# Editing a minibinder against a Mesomycoplasma YlxR family protein

Target, a YlxR family protein from Mesomycoplasma: MKNNKSYSRKCIFTGEILEIDKLLRFTKNKSNIVIFDKDKNLQGRGSYLKNDFEIVTKALDKKSFNRSFKMNISKENYEELRKEVILFYGKN

Starting binder, 90 residues: MTLEELLKKLEKIFKEGESDLKYYKMIKSARQYAEKLESVEEFKEFVFRVRDLIKRYGDKFAMSLFIDLIEELSENNEERMEVYEELKAQ

The two are predicted to dock like this:
Amino acid sequence: MKNNKSYSRKCIFTGEILEIDKLLRFTKNKSNIVIFDKDKNLQGRGSYLKNDFEIVTKALDKKSFNRSFKMNISKENYEELRKEVILFYGKN
Amino acid sequence: MTLEELLKKLEKIFKEGESDLKYYKMIKSARQYAEKLESVEEFKEFVFRVRDLIKRYGDKFAMSLFIDLIEELSENNEERMEVYEELKAQ
Repeated sequence: MKNNKSYSRKCIFTGEILEIDKLLRFTKNKSNIVIFDKDKNLQGRGSYLKNDFEIVTKALDKKSFNRSFKMNISKENYEELRKEVILFYGKN
Repeated sequence: MTLEELLKKLEKIFKEGESDLKYYKMIKSARQYAEKLESVEEFKEFVFRVRDLIKRYGDKFAMSLFIDLIEELSENNEERMEVYEELKAQ
């Protein structure tokens, strides 16, 4: 499933259906930790957010992955994702 | 841009800071400055001067984020990795 580059997914925060290149992908690993899948190559169920700094940070503030992954995601996991997102967007 | 100019820019960001935009601006500015550095001595001064600035504002998230940036900037560079380990130990 790694080569589905021309598919669309729904942003879990805004509800918009967008092509995959306009989305960021997050997945949950075996330890129930949500991972920022920057290269869109990790296995597992994905949750997607519009590739927009304000949308992504608001989605993290609202704990949006709790609903999409159907579990309580730890405060520490959200803090780590927030750091990763900020570092991601702060690249040239 | 000189280190002093970076520090003045960062101070303004912390004084005027709003939400995650503050952290984004900090990371972007610090990374852009660090790209110009050629020596470990310059890198070390940059690291600890910015760390001291963040400490003055008491922003724990900014500190954690900066430490992660320094780890990134130290990848595949043994001299920088030593600075990173020193930063973490404090």

The site centred on the target's last helix, where hydrophobic Ile86 and Leu87 lay among charged residues such as Arg82 and Lys83, with Phe53 and Thr57 nearby. The binder met it with helices 2 and 4.

All structures and outcomes here were predicted by computer, and none was measured. Each mutant was built from the running best, initially the starting binder, and compared with it.

## Ser64→Glu and Glu72→Asp

On binder helix 4, Ser64 hydrogen-bonded to target Lys83, while Glu72 only grazed target Leu87 and Lys91. With both edits, computed binding went down sharply. The mutant could not be placed reliably on the target. Glutamate may have been too large for position 64, but neither edit was tested alone.

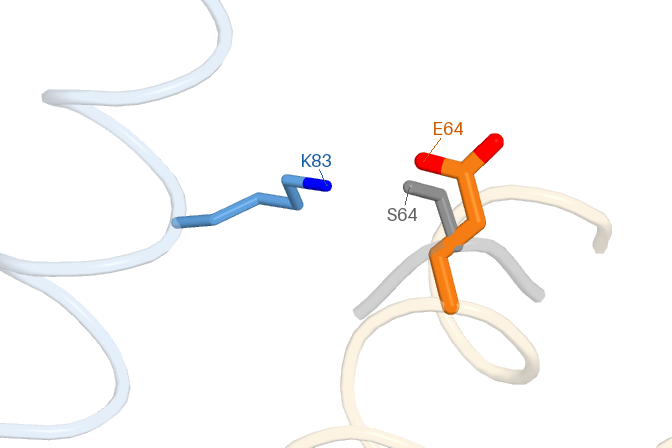
Ser64→Glu beside target Lys83, with the old side chain gray, the new one orange and target residues blue. In every panel, a dashed line is a polar contact in that particular model; the text goes by what most predictions agree on, which may be fewer bonds.

## Asp20→Met

Asp20, on binder helix 2, formed a salt bridge with target Arg82, touched Phe53, Thr57 and Ile86, and lay near the like-charged Asp61. Methionine was predicted to be neutral and was not kept. It retained the packing and also reached target Leu60 and Val85, so extra hydrophobic contact may have offset the lost salt bridge.

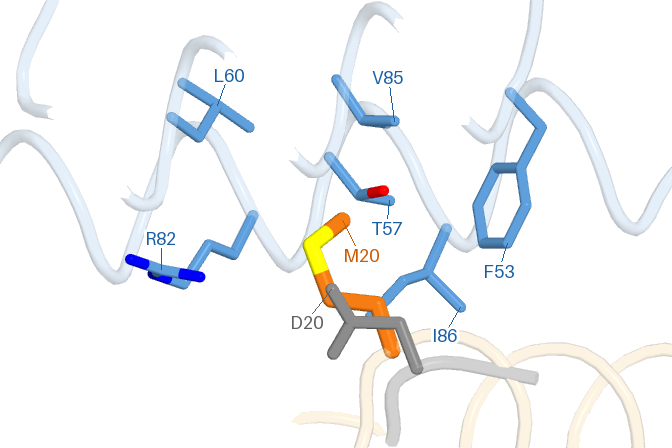
Asp20→Met among target Phe53, Thr57, Leu60, Arg82, Val85 and Ile86.

## Leu69→Glu

Binder Leu69, on helix 4, rested against target Leu87. This mutant was expected to be a much weaker binder. Glutamate hardly reached Leu87, and binder Arg31 lost its hydrogen bond, although Glu72 gained a salt bridge to target Lys91. A charge was probably a poor partner for the nonpolar leucine.

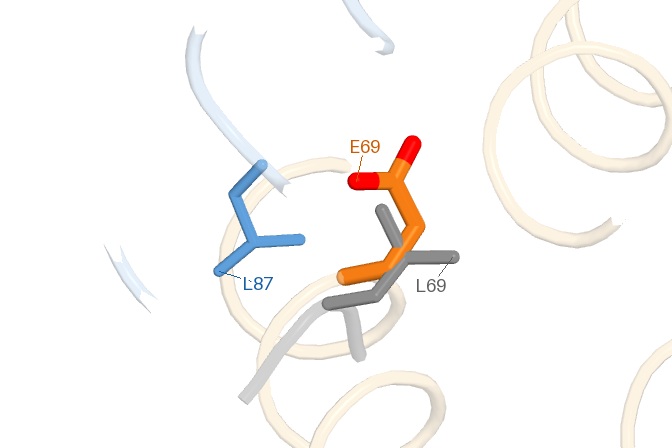
Leu69→Glu next to target Leu87.

## Arg31→Gln

Arg31, on binder helix 2, hydrogen-bonded to the backbone of target Gly90 and leaned on Lys91. Computed binding stayed about level, and the running best was unchanged. Glutamine kept the Lys91 contact without the hydrogen bond, while binder Glu72 gained a salt bridge to that lysine. The bond thus seemed dispensable or replaceable.

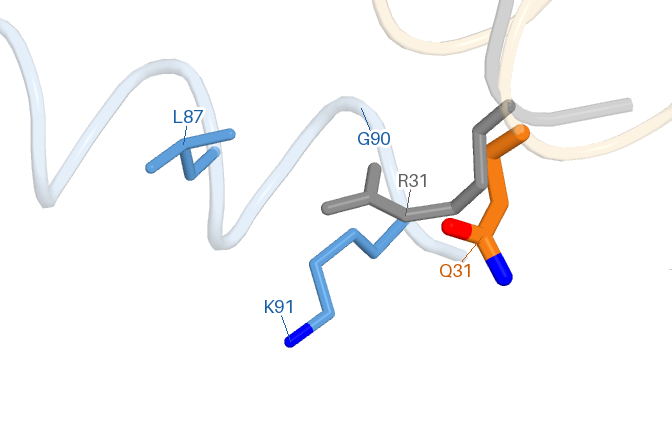
Arg31→Gln with target Leu87, Gly90 and Lys91.

## Ile27→Lys and Ser64→Thr

Binder Ile27, on helix 2, covered target Ile86, Leu87 and Gly90, and Ser64 bonded to target Lys83. The pair was predicted to be strongly deleterious, and no trustworthy complex emerged. Burying a lysine in the hydrophobic patch was a plausible cause, though threonine's extra methyl group may also have mattered.

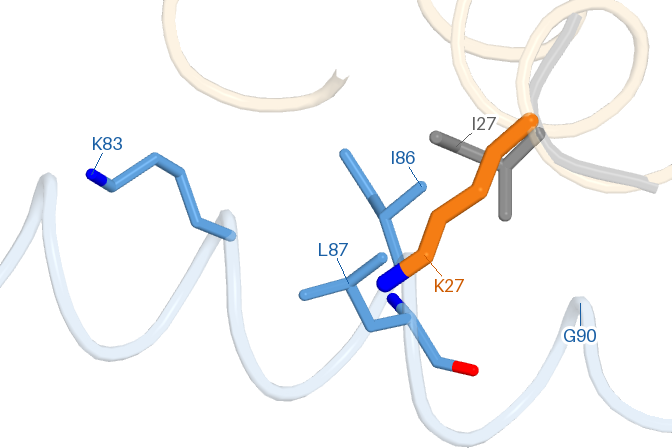
Ile27→Lys, overlaid on the earlier design's pose, with target Lys83, Ile86, Leu87 and Gly90.

## Asp20→Thr

This edit replaced the binder aspartate paired with target Arg82. Computed binding went down. Threonine still touched target Phe53, Thr57 and Ile86 but no longer Arg82. It apparently gave up the salt bridge without the compensating reach of methionine.

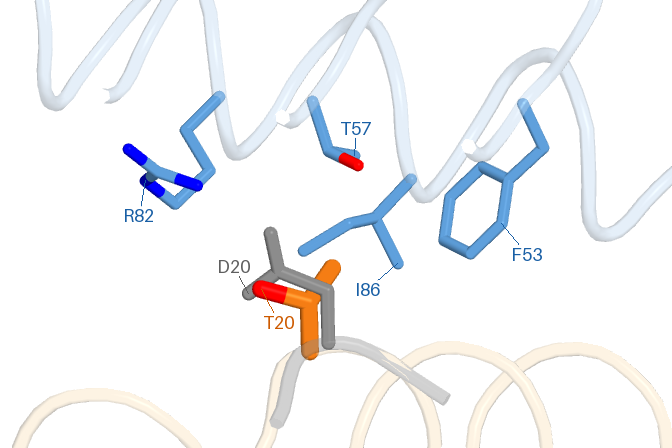
Asp20→Thr among target Phe53, Thr57, Arg82 and Ile86.

## Tyr23→Val

Tyr23, on binder helix 2, lay against target Ile86. The valine mutant was expected to bind far more weakly, and its position on the target was uncertain. Valine is short and a poor helix former, so it may have uncovered Ile86 or unsettled the binder's helix.

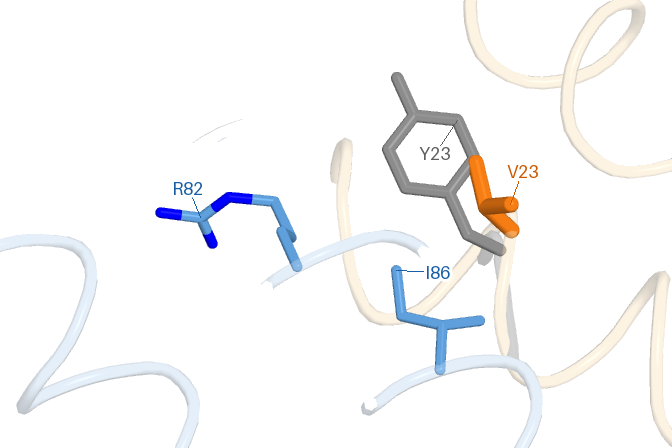
Tyr23→Val near target Arg82 and Ile86.

## Tyr24→Met and Leu65→Phe

Binder Tyr24, on helix 2, contacted target Phe53, Tyr89 and Gly90, while Leu65, on helix 4, sat against target Lys83, Ile86 and Leu87. Together the edits sent computed binding steeply down. No dependable arrangement was found. Lost aromatic packing at position 24, crowding at position 65, or both could have been responsible.

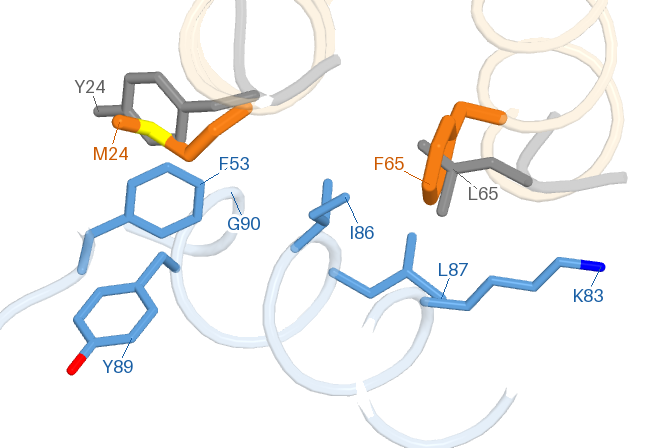
Tyr24→Met and Leu65→Phe with target Phe53, Lys83, Ile86, Leu87, Tyr89 and Gly90.

## Arg31→Trp

The binder arginine that touched target Gly90 and Lys91 was exchanged for a large aromatic residue. The edit was predicted to be beneficial, and this mutant became the running best.

Tryptophan lost the backbone hydrogen bond but lay against Lys91. Binder Lys28 now touched target Gly90, and binder Glu72 formed a salt bridge with Lys91. That bridge had also appeared with the neutral glutamine edit, so the likelier source of the gain was the broad ring packing along the lysine's hydrocarbon stem, perhaps helped by Lys28.

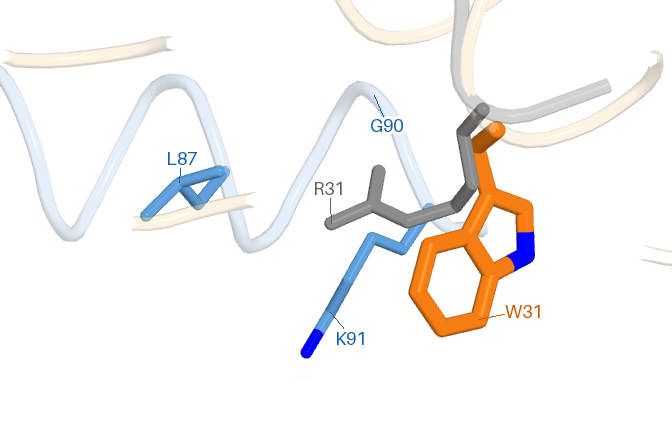
Arg31→Trp with target Leu87, Gly90 and Lys91.

## Tyr23→Trp and Leu65→Met

In the running best, binder Tyr23 touched target Ile86, and Leu65 touched target Lys83, Ile86 and Leu87. A much weaker binder was predicted. Tryptophan kept the Ile86 contact, whereas methionine kept Lys83 and Ile86 but missed Leu87. That gap may have been costly, although the bulk of tryptophan could not be excluded as a cause.

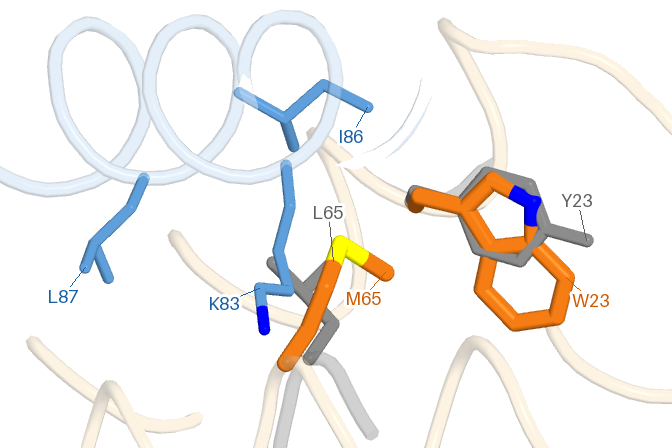
Leu65→Met and Tyr23→Trp beside target Lys83, Ile86 and Leu87.

## Asp20→Gln and Asp68→Glu

Both binder aspartates made salt bridges, Asp20 with target Arg82 and Asp68, on helix 4, with target Lys83. Computed binding fell a long way. Gln20 touched target Thr57 and Arg82 but lost the bridge, along with Phe53 and Ile86. Glu68 kept its bridge, stayed near target Glu80 and added contact with Leu87. The losses pointed toward position 20, without isolating it.

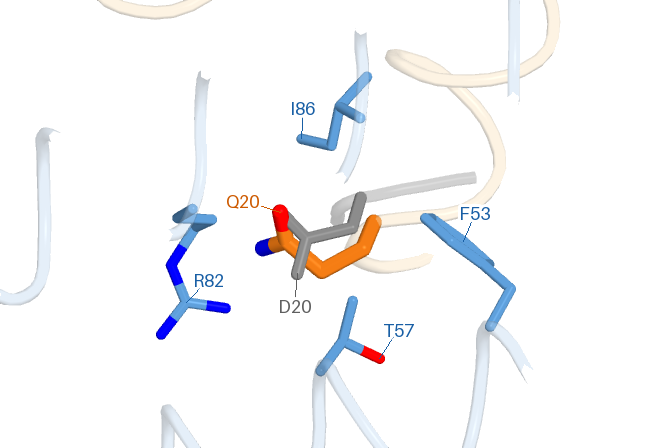
Asp20→Gln among target Phe53, Thr57, Arg82 and Ile86.

## Glu78→Pro

Glu78, on binder helix 5, had no consistent contact with the target. The prediction was neutral, and the edit was not carried forward. Proline made no steady contact either. It often disrupts helices, but this position away from the interface seemed to tolerate it.

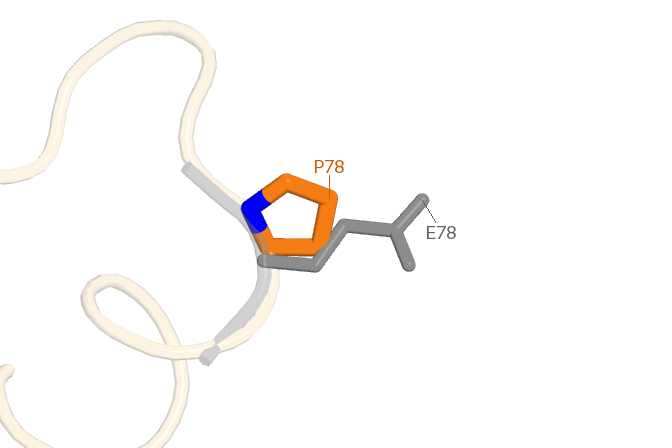
Glu78→Pro, with no target residue near enough to draw.

## Ile27→Leu

In the running best, binder Ile27 contacted target Leu87 and Gly90. Swapping it for its isomer was predicted to be highly deleterious. Leucine touched Ile86 and Leu87 but left Gly90, and binder Leu65 lost its own contact with Leu87. Shape appeared to matter as well as hydrophobicity, since moving one branch disturbed a neighbour's packing.

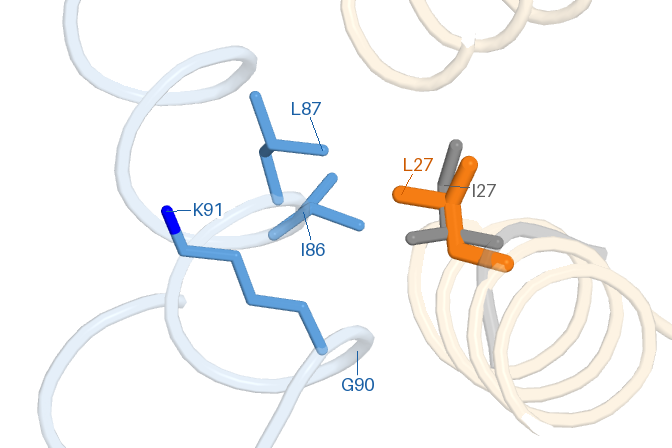
Ile27→Leu with target Ile86, Leu87, Gly90 and Lys91.

## Lys22→Gly and Glu72→Arg

Binder Lys22, on helix 2, made no lasting target contact, while Glu72 was paired with target Lys91. Computed binding went up, and both edits joined Trp31 in the running best.

Arg72 formed a salt bridge with target Glu84 and lay against Leu87, despite the nearby positive charge of target Lys38. Binder Ile27 regained target Ile86 as Asp20 lost it, and Trp31 reached target Leu87. Gly22 stayed out of the interface, so arginine's new charge partner and packing were the likelier explanation, though the edits were never separated.

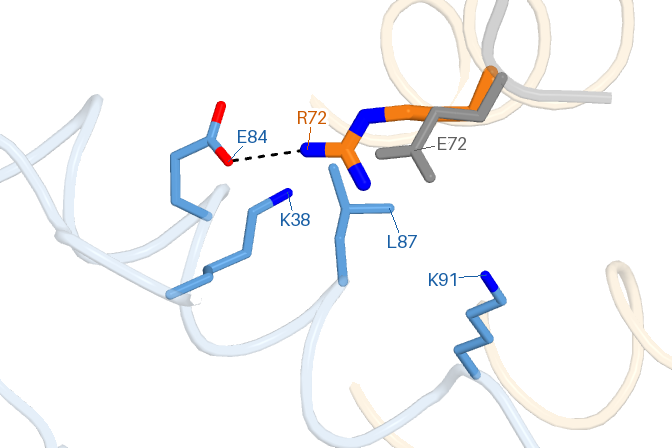
Glu72→Arg among target Lys38, Glu84, Leu87 and Lys91.

## Phe61→Tyr and Leu65→Thr

On binder helix 4, Phe61 spanned target Glu79, Arg82, Lys83 and Ile86, and Leu65 adjoined target Lys83, Ile86 and Leu87. The mutant was expected to be a far weaker binder. Tyrosine added a hydrogen bond to the Lys83 backbone but lost Glu79, and threonine only brushed Lys83 and Ile86. A small polar residue probably left the centre underpacked, though either edit could have contributed.

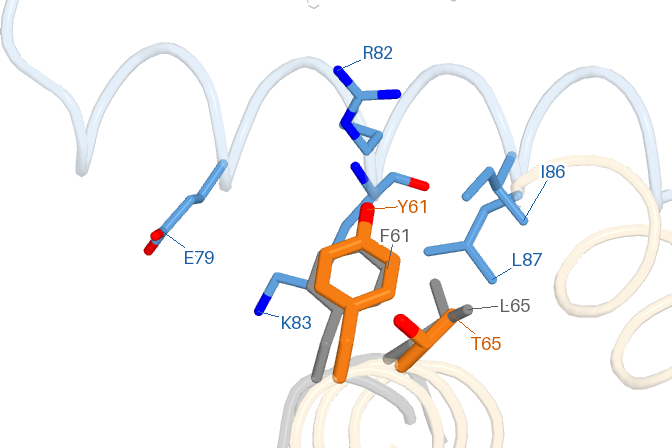
Phe61→Tyr and Leu65→Thr with target Glu79, Arg82, Lys83, Ile86 and Leu87.

## Gln32→Tyr and Leu65→Tyr

Binder Gln32, on helix 2, skimmed target Asn92, while Leu65 met target Lys83, Ile86 and Leu87. Computed binding dropped heavily. Tyr32 remained peripheral, but Tyr65 missed Leu87. Binder Ile27 lost target Ile86, which Asp20 regained, and Phe61 lost target Arg82 and Lys83. This suggested that the larger ring at position 65 displaced its neighbours.

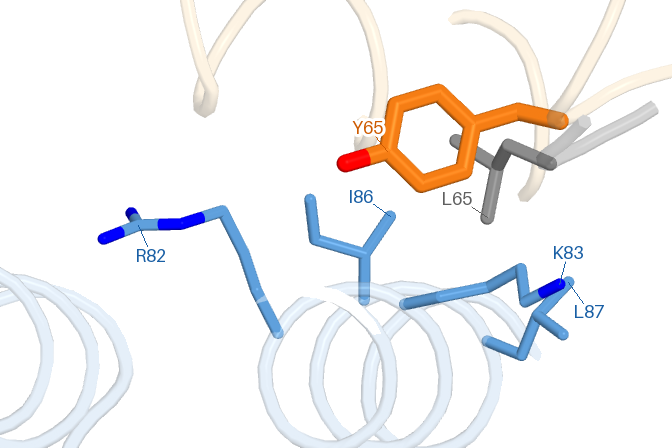
Leu65→Tyr beside target Arg82, Lys83, Ile86 and Leu87.

## The final design

The overall best carried Lys22→Gly, Arg31→Trp and Glu72→Arg. It was predicted to be a much stronger binder than the start, with a confidently modelled interface.

Final sequence: MTLEELLKKLEKIFKEGESDLGYYKMIKSAWQYAEKLESVEEFKEFVFRVRDLIKRYGDKFAMSLFIDLIERLSENNEERMEVYEELKAQ

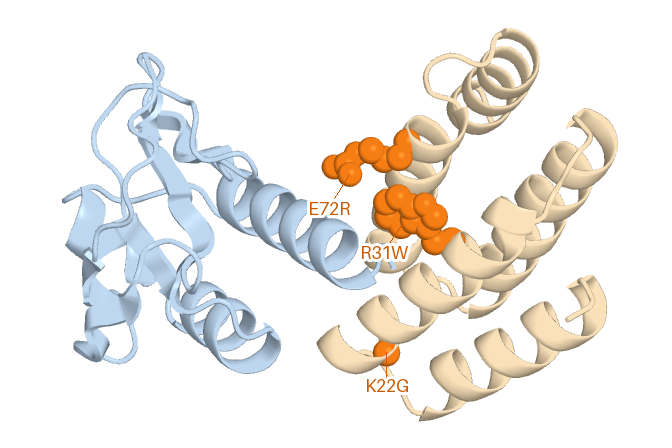
The final complex, with the target pale blue, the binder pale orange and side chains that differ from the start as orange spheres.

## What this target wants from a binder

The predictions favored a closely fitted hydrophobic cover over target Ile86 and Leu87, supplied by binder Tyr23, Ile27, Phe61, Leu65 and Leu69, with Tyr24 against target Phe53 and Tyr89. At the rim, they favored tryptophan at binder position 31 and, as part of a pair of edits, arginine at 72, facing target Glu84. Binder Ser64 and Asp68 provided polar partners for target Lys83. Position 20 suited either aspartate, pairing with target Arg82, or methionine, with its longer hydrophobic reach.

The predictions argued against charge in the central patch, a shorter side chain at binder position 23, altered branching at 27, and giving up the salt bridge at 20 without added packing. Every mutant that replaced Leu65 had much lower computed binding, so leucine looked the safest choice there, although each also carried a second edit.